The target is the protein component of ribonuclease P from Clostridia.

Target sequence: MKRFPSVKKNSEFQVIYRNGTSYANRLLVMYVMKTGEDENRIGISVSKKVGNSVVRHHITRLLREIFRLNNNRIKTGLNIILVARGAARQSDYKHLEGAYLHLCGLHHILKESK

Starting minibinder sequence: PPKFKKHEVELMAEYVEATENPEFLRVYEELKTASGERAVELAEELLDILVEEDEDIAVFVMGKLESSEEVLEFFRDVIEEVEQ

This is the structural model for those sequences.
């Protein structure tokens, strides 16, 4: 289940929010901070105001799966925070994946492919 | 240079528009018309309420804000966003 390192401590989130670059679209806000490490780490923030615990857990699971399944397309050495906006409550995997990849493009963290 | 990006203010505005917490709403409404030391006290009170109610949003706010003056400035931007 836990194949990718996660951002878990509040202090780690605060560092990324302070020092990272951010872009947003309708569904998500993405913070990205470069590290000196080899692997990517994901932190996910879903406010209690997005929905109840069932809704928030569902959104969190979708975003972790989206990150995992697309990680081979992403540059390495990144700490990433995804913040779910209110509109994510009514979204699905496909739209959340599109929003995620859109932000990856804005951050220029997609690997180039031929 | 702006301390807060527009989407950061919008995140908090979404919280304000969605919350049903009566203590938060009471303090928020009073802050709309407060000035001076009282405004600073009310802004810090809003942050204290967030710390107890919603760790995710509170950690975001604490990551961006370094002083009581910044807390007040942020919530004033939020009020402007909500009320436009």
């Amino acid at each position: 289940m836990k194949r990718f390192p996660s951002v878990k401590k509040n202090s780690e989130f605060q560092v990324i929010y302070r020092n990272g670059t951010s872009y947003a679209n309708r569904l998500l806000v993405m913070y990205v901070m470069k590290t000196g490490e080899d692997e990517n780490r994901i932190g996910i923030s879903v406010s209690k105001k997005v929905g109840n615990s069932v809704v928030r857990h569902h959104i969190t699971r979708l975003l972790r799966e989206i990150f995992r399944l697309n990680n081979n397309r992403i540059k390495t050495g990144l700490n990433i925070i995804l913040v779910a906006r209110g509109a994510a409550r009514q979204s699905d995997y496909k739209h959340l994946e599109g929003a995620y990849l859109h932000l990856c493009g804005l951050h220029h963290i997609l690997k180039e492919s031929k | 240079p702006p301390k807060f990006k527009k989407h950061e203010v919008e995140l908090m505005a979404e919280y304000v528009e969605a919350t049903e917490n009566p203590e938060f709403l009471r303090v928020y409404e009073e802050l709309k018309t407060a000035s001076g030391e009282r405004a600073v006290e009310l802004a810090e009170e809003l942050l204290d309420i967030l710390v107890e109610e919603d760790e995710d949003i509170a950690v975001f706010v604490m990551g961006k804000l370094e002083s009581s003056e910044e807390v007040l400035e942020f919530f004033r931007d939020v009020i402007e966003e909500v009320e436009q």

All structures and binding outcomes described here are computed predictions, and none comes from an assay.

The first step is Asp48Glu, in the binder's third helix, where the aspartate has no lasting contact with the target. According to the structural model, the substitution increases binding, and it is carried forward. Glu48 just grazes target Pro5. An extra methylene gives the same charge more reach, but so faint a contact hardly explains the gain.

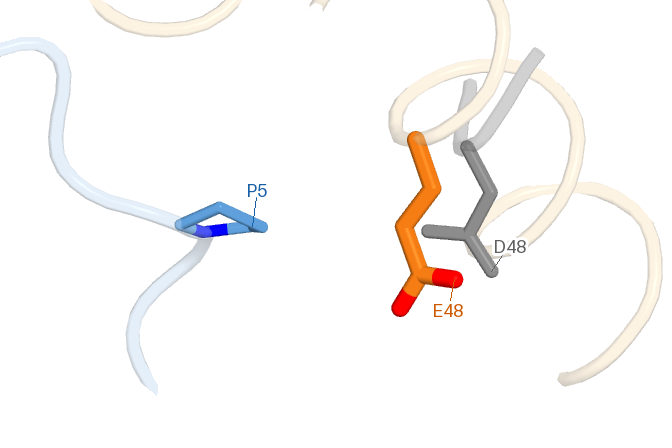
Asp48Glu, with the old side chain in gray, the new one in orange and target Pro5 in blue. These views use one predicted model apiece and draw its polar contacts as dashes; only those that persist from model to model count as bonds in the text.

Glu8Asp shortens a side chain in the first helix that both hydrogen-bonds to target Tyr31 and rests against it. The takeaway is that predicted binding improves greatly, and the substitution is kept. Asp8 retains the hydrogen bond without the packing, and elsewhere binder Asp54 gains a salt bridge to target Lys48. The shorter acid probably suits the distance to the tyrosine, letting the binder settle more comfortably.

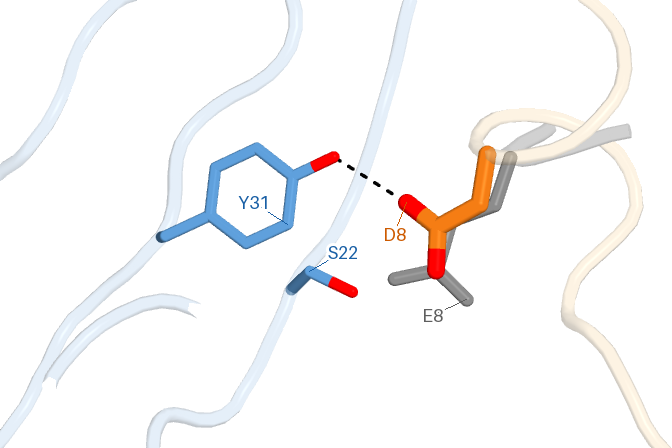
Glu8Asp beside target Ser22 and Tyr31.

Asp56Asn neutralizes a residue in the fourth helix that only brushes target Ser45. In predicted binding the variant roughly matches the best design so far, so Asp56 stays. Asn56 lies more fully against Ser45 to no evident benefit, which suggests that the charge here matters little.

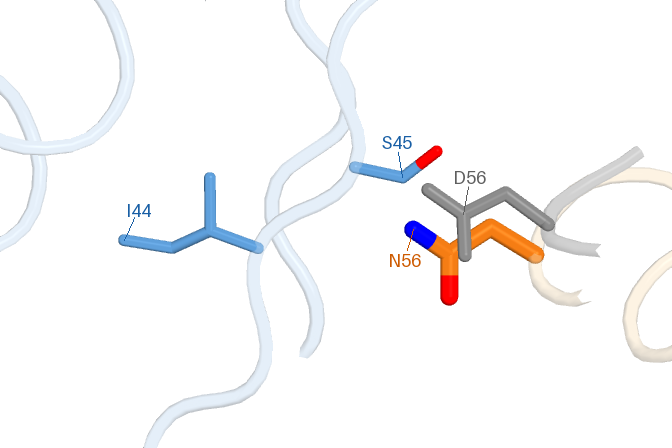
Asp56Asn near target Ile44 and Ser45.

Asp8Leu replaces the carboxylate that hydrogen-bonds to target Tyr31 with a hydrocarbon branch of similar shape. Once it is made, the binder is expected to hold the target far more loosely than the best design so far does, and Asp8 is retained. The variant cannot be placed reliably on the target. Since both glutamate and aspartate bond to Tyr31 and leucine cannot, the position likely needs a hydrogen-bond acceptor.

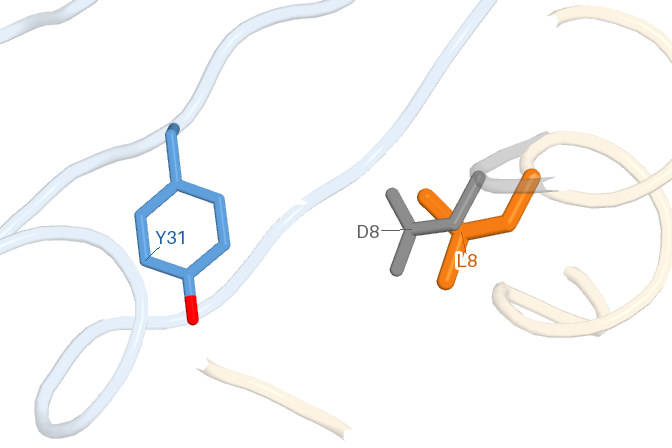
Asp8Leu with target Tyr31.

His7Asn alters a first-helix residue that hydrogen-bonds to target Ser22 and lies across a patch of strand formed by Ser22, Tyr23, Ala24 and Val29. Its effect on modelled binding is a large reduction, and the histidine stays. No dependable bound arrangement emerges. Asparagine can mimic some of histidine's hydrogen bonding, but presumably cannot cover the surface that the ring does.

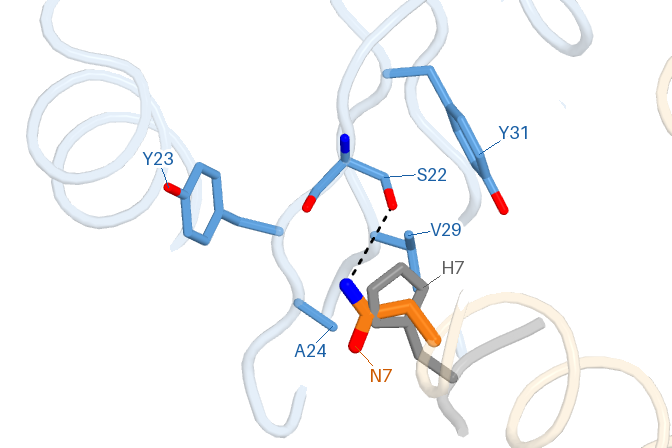
His7Asn with target Ser22, Tyr23, Ala24, Val29 and Tyr31.

Glu14Asn changes a first-helix glutamate that, at this stage, hydrogen-bonds to target Ser47 and the backbone of Gly86 while lying against target Lys49 and Arg85. As modelled, it appears to impair binding severely and is set aside. The variant's position on the target is uncertain. A shorter, neutral side chain plausibly lacks both the reach and the charge for this basic region.

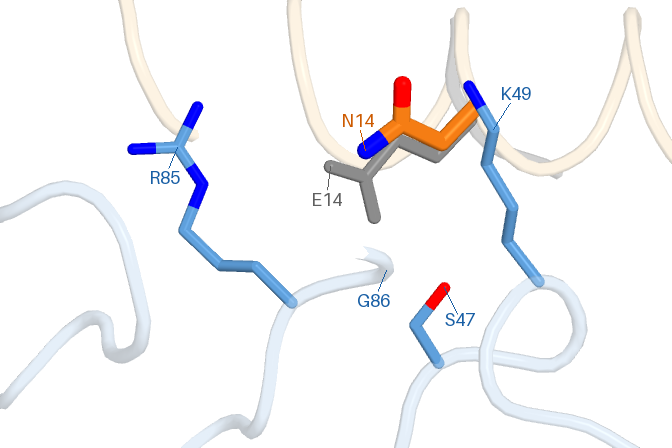
Glu14Asn, laid onto the earlier design's pose, with target Ser47, Lys49, Arg85 and Gly86.

Leu11Ala + Glu55Met changes two helices at once. Binder Leu11 nestles against target Val29 and Val83, and binder Glu55 hydrogen-bonds to target Asn10. The structural model indicates that the pair greatly decreases binding, and neither is kept. There is no trustworthy complex to inspect. The cause could be a smaller hydrophobic contact, a missing hydrogen bond or both.

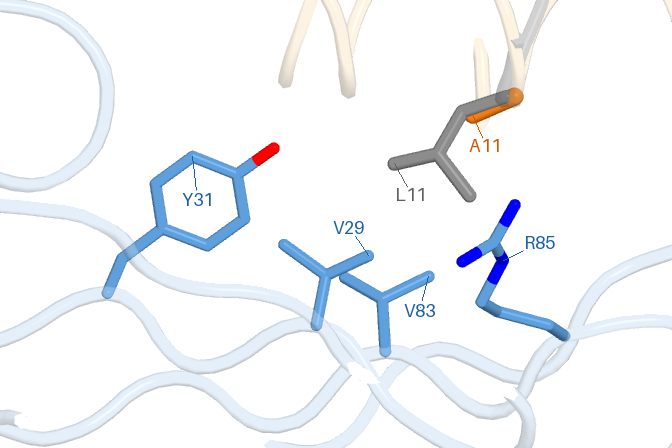
Leu11Ala, overlaid on the earlier design's pose, with target Val29, Tyr31, Val83 and Arg85.

Ile57Met exchanges a branched side chain in the fourth helix, which has no steady partner on the target, for an unbranched one. The upshot is that predicted binding improves, making this the best design so far. Met57 reaches target Ser47, and the binder shifts. Target Lys49 gains a hydrogen bond to the backbone of binder Leu11, a salt bridge to binder Glu14 and contact with binder Tyr15, while Glu14 gives up its contacts with target Ser47, Arg85 and Gly86. Methionine's flexibility may allow a better fit, though its own contact cannot be separated from the wider rearrangement.

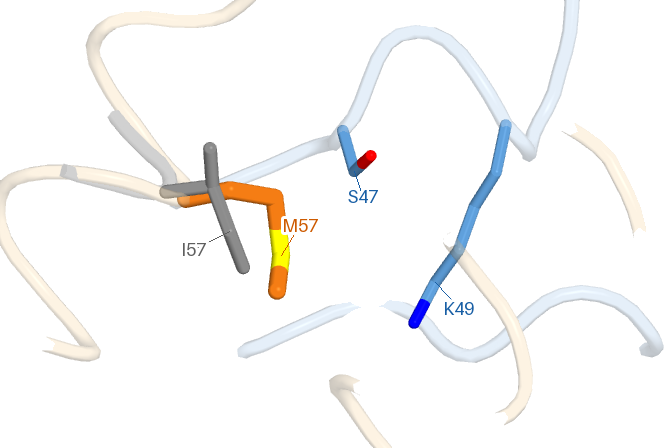
Ile57Met beside target Ser47 and Lys49.

His7Val puts a small hydrophobic group in place of the ring that bonds to target Ser22 and covers Tyr23, Ala24 and Val29. In the prediction it falls far short of the best design so far and is dropped. Val7 still touches Ala24 and Val29 but loses Ser22 and Tyr23, and a new contact between binder Met62 and target Gln14 does not compensate. Covering only the nonpolar part of the patch seems insufficient.

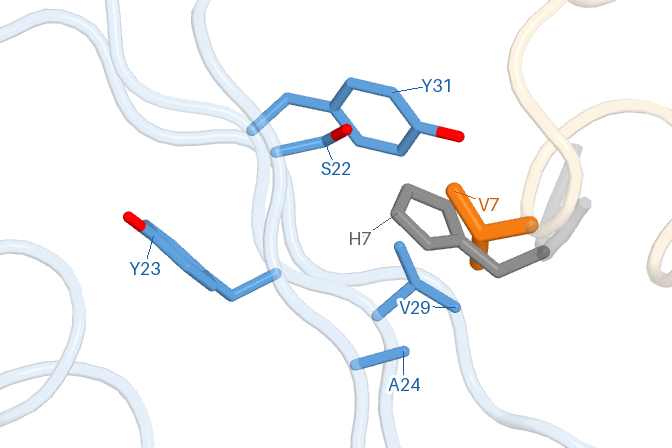
His7Val with target Ser22, Tyr23, Ala24, Val29 and Tyr31.

Thr19Ser + Leu65Ala trims two binder loop residues: Thr19 makes no persistent target contact, and Leu65 only skims target Arg18. With both made, the binder is predicted to grip more tightly than the best design so far, and both are carried forward. Ser19 lightly touches target Lys49, while Ala65 has no steady contact. Lys49 trades its contacts with binder Leu11 and Glu14 for a salt bridge to binder Glu53, and binder Met62 and Glu66 settle against target Gln14 and Arg18, respectively. The benefit is probably indirect, and neither substitution can be credited alone.

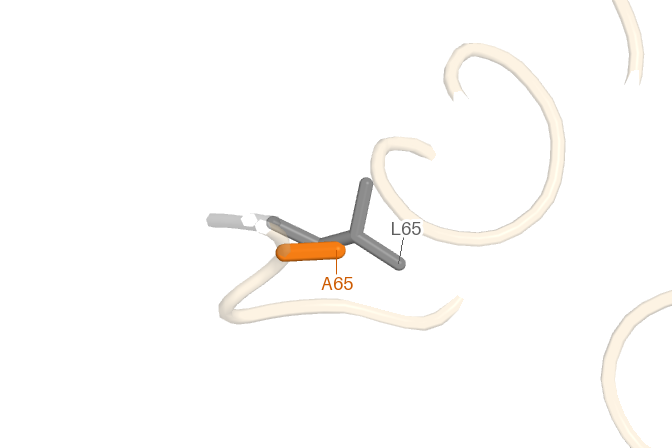
Leu65Ala, with no target residue near enough to be drawn.

Met57Tyr introduces an aromatic ring where methionine lies against target Ser47. What this does to computed binding is reduce it, so Met57 remains. Tyr57 still meets Ser47. Binder Glu55 and Val59 gain contact with target Val7, and binder Asp56 bonds to target Ser45, but binder Met62 leaves target Gln14. These contacts do not readily explain the decline; perhaps a slender, flexible chain fits better than either a rigid ring or branched isoleucine.

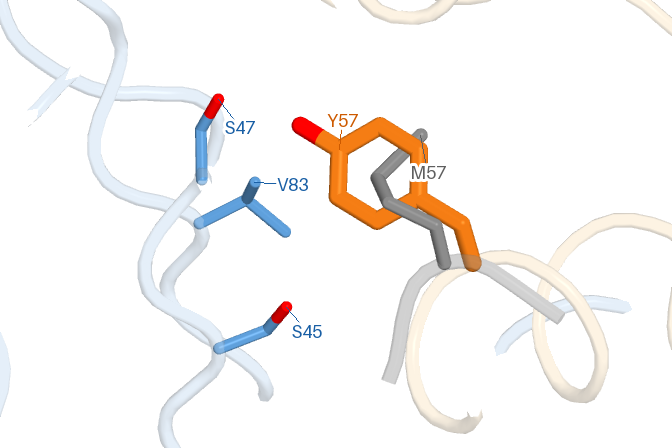
Met57Tyr with target Ser45, Ser47 and Val83.

Gly63Lys adds a long, positive side chain where the fourth helix passes lightly over target Gln14, Tyr17 and Arg18. In the model it appears to weaken binding greatly, and glycine is retained. Lys63 leans on Gln14 but brings its charge close to Arg18. Binder Val59 and Met62 lose contact with target Asn10 and Gln14, while binder Leu47 and Glu55 pick up contacts nearer the target's amino terminus. Charge repulsion and added bulk may both contribute.

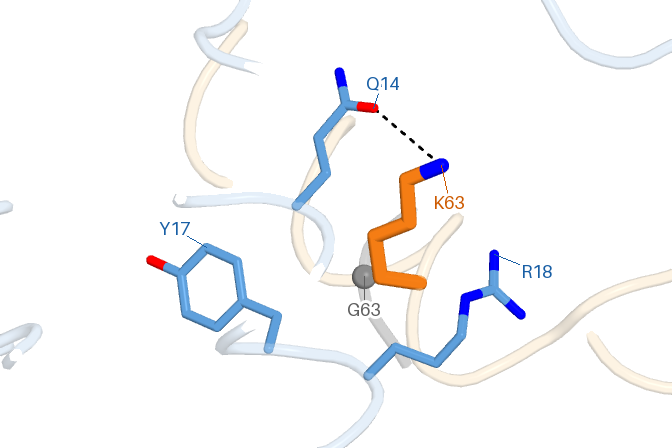
Gly63Lys facing target Gln14, Tyr17 and Arg18.

Asp54Leu replaces a binder loop residue that hydrogen-bonds to target Ser47 and the backbone of Lys48, and also rests against that lysine. By the structural model, binding decreases sharply, so Asp54 stays. Leu54 still touches Lys48 but makes neither hydrogen bond. Neighbouring binder Glu53 also loses its backbone bond to Lys48 and its salt bridge to target Lys49, although binder Glu14, Tyr15 and Glu17 find new contacts with these lysines. The aspartate likely holds this target loop in register.

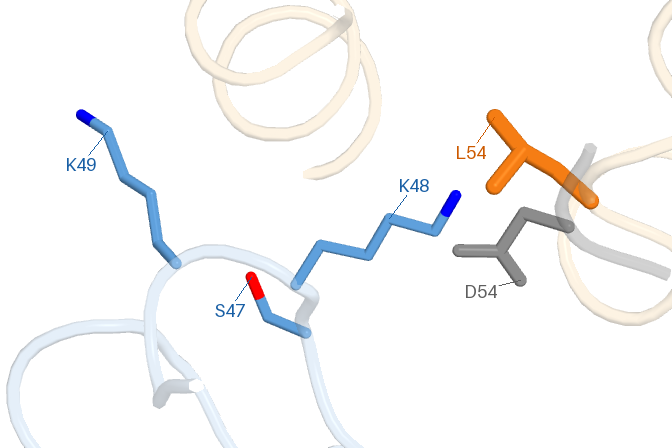
Asp54Leu beside target Ser47, Lys48 and Lys49.

Met62Leu varies a fourth-helix residue that touches target Gln14 and hydrogen-bonds through its own backbone to target Arg18. The result is that predicted binding holds about steady, and the design keeps Met62. Leu62 preserves both interactions. A backbone bond needs no particular side chain, and either hydrophobic residue apparently serves against Gln14.

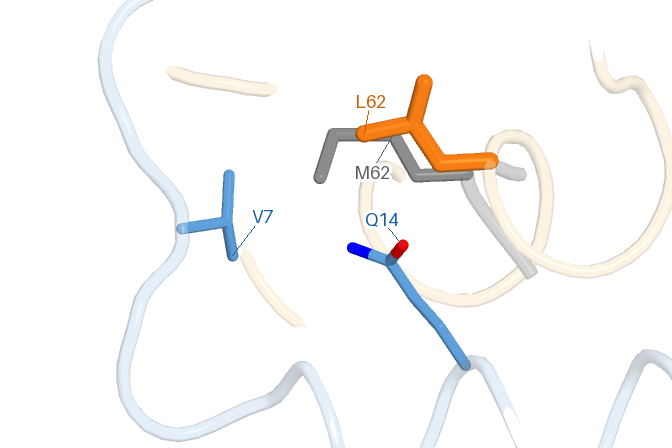
Met62Leu near target Val7 and Gln14.

His7Asn is now applied to the design carrying Ser19, Met57 and Ala65, in which the histidine still bonds to target Ser22 and spans Tyr23, Ala24 and Val29. The variant is predicted to underperform the best design so far by a wide margin and is not adopted. This time its contacts can be read: Asn7 touches only Ala24. Binder Glu10 also loses its salt bridge to target Arg85, and binder Leu11 parts from Val29, suggesting that the ring helps seat the first helix.

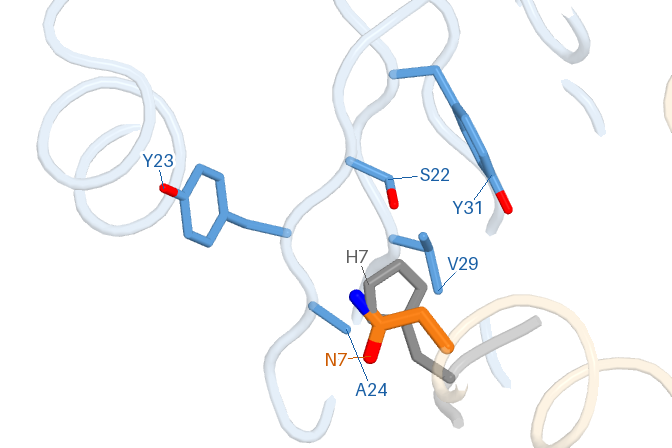
His7Asn among target Ser22, Tyr23, Ala24, Val29 and Tyr31.

His7Thr + Ser68Trp replaces the same histidine, on the patch around target Ser22, together with a fifth-helix serine that has no regular target contact. Once both are made, the expected grip is far looser than that of the best design so far, and neither is kept. Thr7 retains the Ser22 hydrogen bond but rests only on Ala24, and binder Glu10 and Leu11 again lose target Arg85 and Val29. Trp68 bonds to the backbone of target Lys2 and lies along target Arg3, Phe4 and Pro5. The other variants at position 7 make the missing ring a likely cause, but the tryptophan's own effect is not isolated.

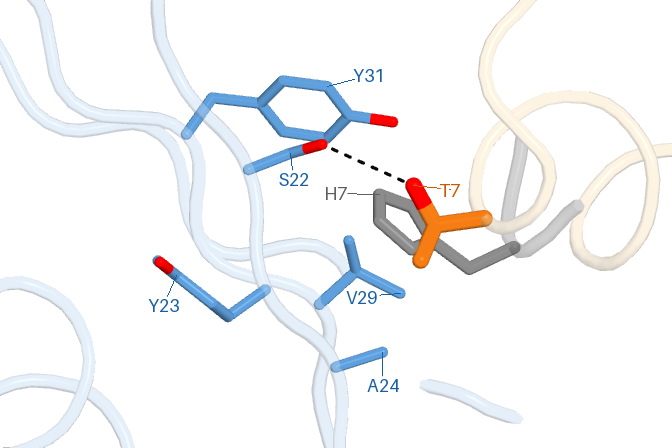
His7Thr with target Ser22, Tyr23, Ala24, Val29 and Tyr31.

Glu44Lys + Phe60Tyr reverses a third-helix charge that has no stable target contact and adds a hydroxyl to the fourth-helix ring lying against target Tyr17. The effect on predicted binding is a steep reduction, and the pair is set aside. Lys44 likewise finds no partner. Tyr60 keeps Tyr17 and now touches and hydrogen-bonds to target Tyr31, while binder His7 and Leu11 both lose target Val29. The hydroxyl may crowd the first helix, or the lysine may be unfavorable near so basic a target; this step cannot distinguish the two.

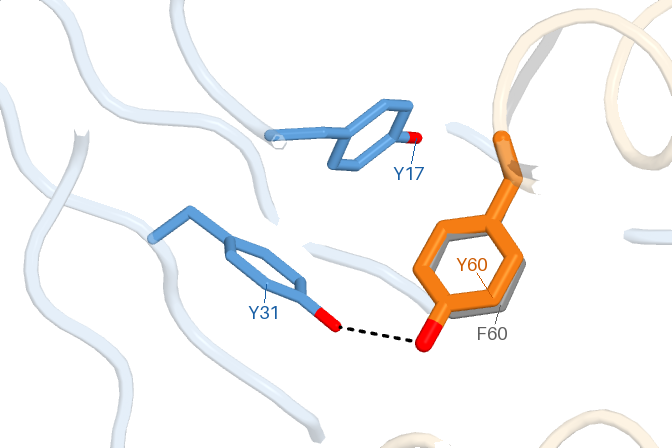
Phe60Tyr with target Tyr17 and Tyr31.

The best design overall carries Glu8Asp + Thr19Ser + Asp48Glu + Ile57Met + Leu65Ala. It is predicted to bind far better than the starting design, and its interface is modelled with confidence.

Its sequence: PPKFKKHDVELMAEYVEASENPEFLRVYEELKTASGERAVELAEELLEILVEEDEDMAVFVMGKAESSEEVLEFFRDVIEEVEQ

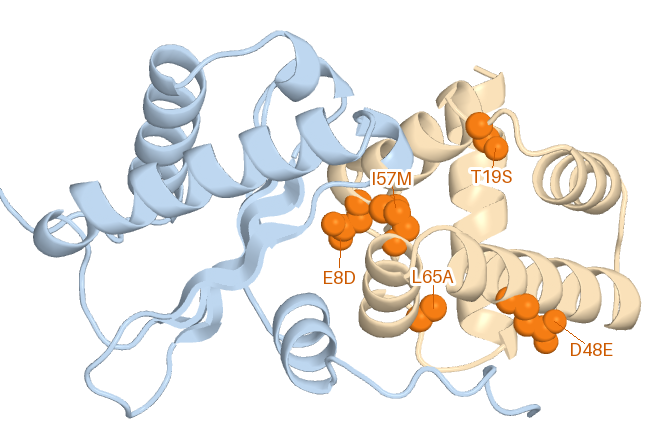
The whole final complex, with the target in pale blue, the binder in pale orange and side chains that differ from the start as orange spheres.

Against the target's strands, the predictions favor a closely fitted first helix. Binder position 7 wants histidine, which combines a bond to target Ser22 with broad coverage that asparagine and valine lack. Position 8 wants a short acceptor for target Tyr31, with aspartate well ahead of both glutamate and leucine. Binder Leu11 supplies hydrophobic contact with target Val29 and Val83, although it is varied only as part of a pair.

Around target Lys48, Lys49 and Arg85, the predictions favor acidic partners, particularly binder Glu14 and Asp54, accompanied by Glu10 and Glu53. In the binder's fourth helix they favor flexible Met57 against target Ser47 and glycine over lysine at position 63, with Phe60 retained against target Tyr17. Position 56 accepts aspartate or asparagine, and position 62 methionine or leucine. At the margins, binder Glu48 and the pairing of Ser19 with Ala65 help for less evident reasons. The changes to avoid are removing the histidine ring, replacing hydrogen-bonding aspartates with hydrocarbon, shortening and neutralizing Glu14, and placing a bulky positive side chain beside target Arg18.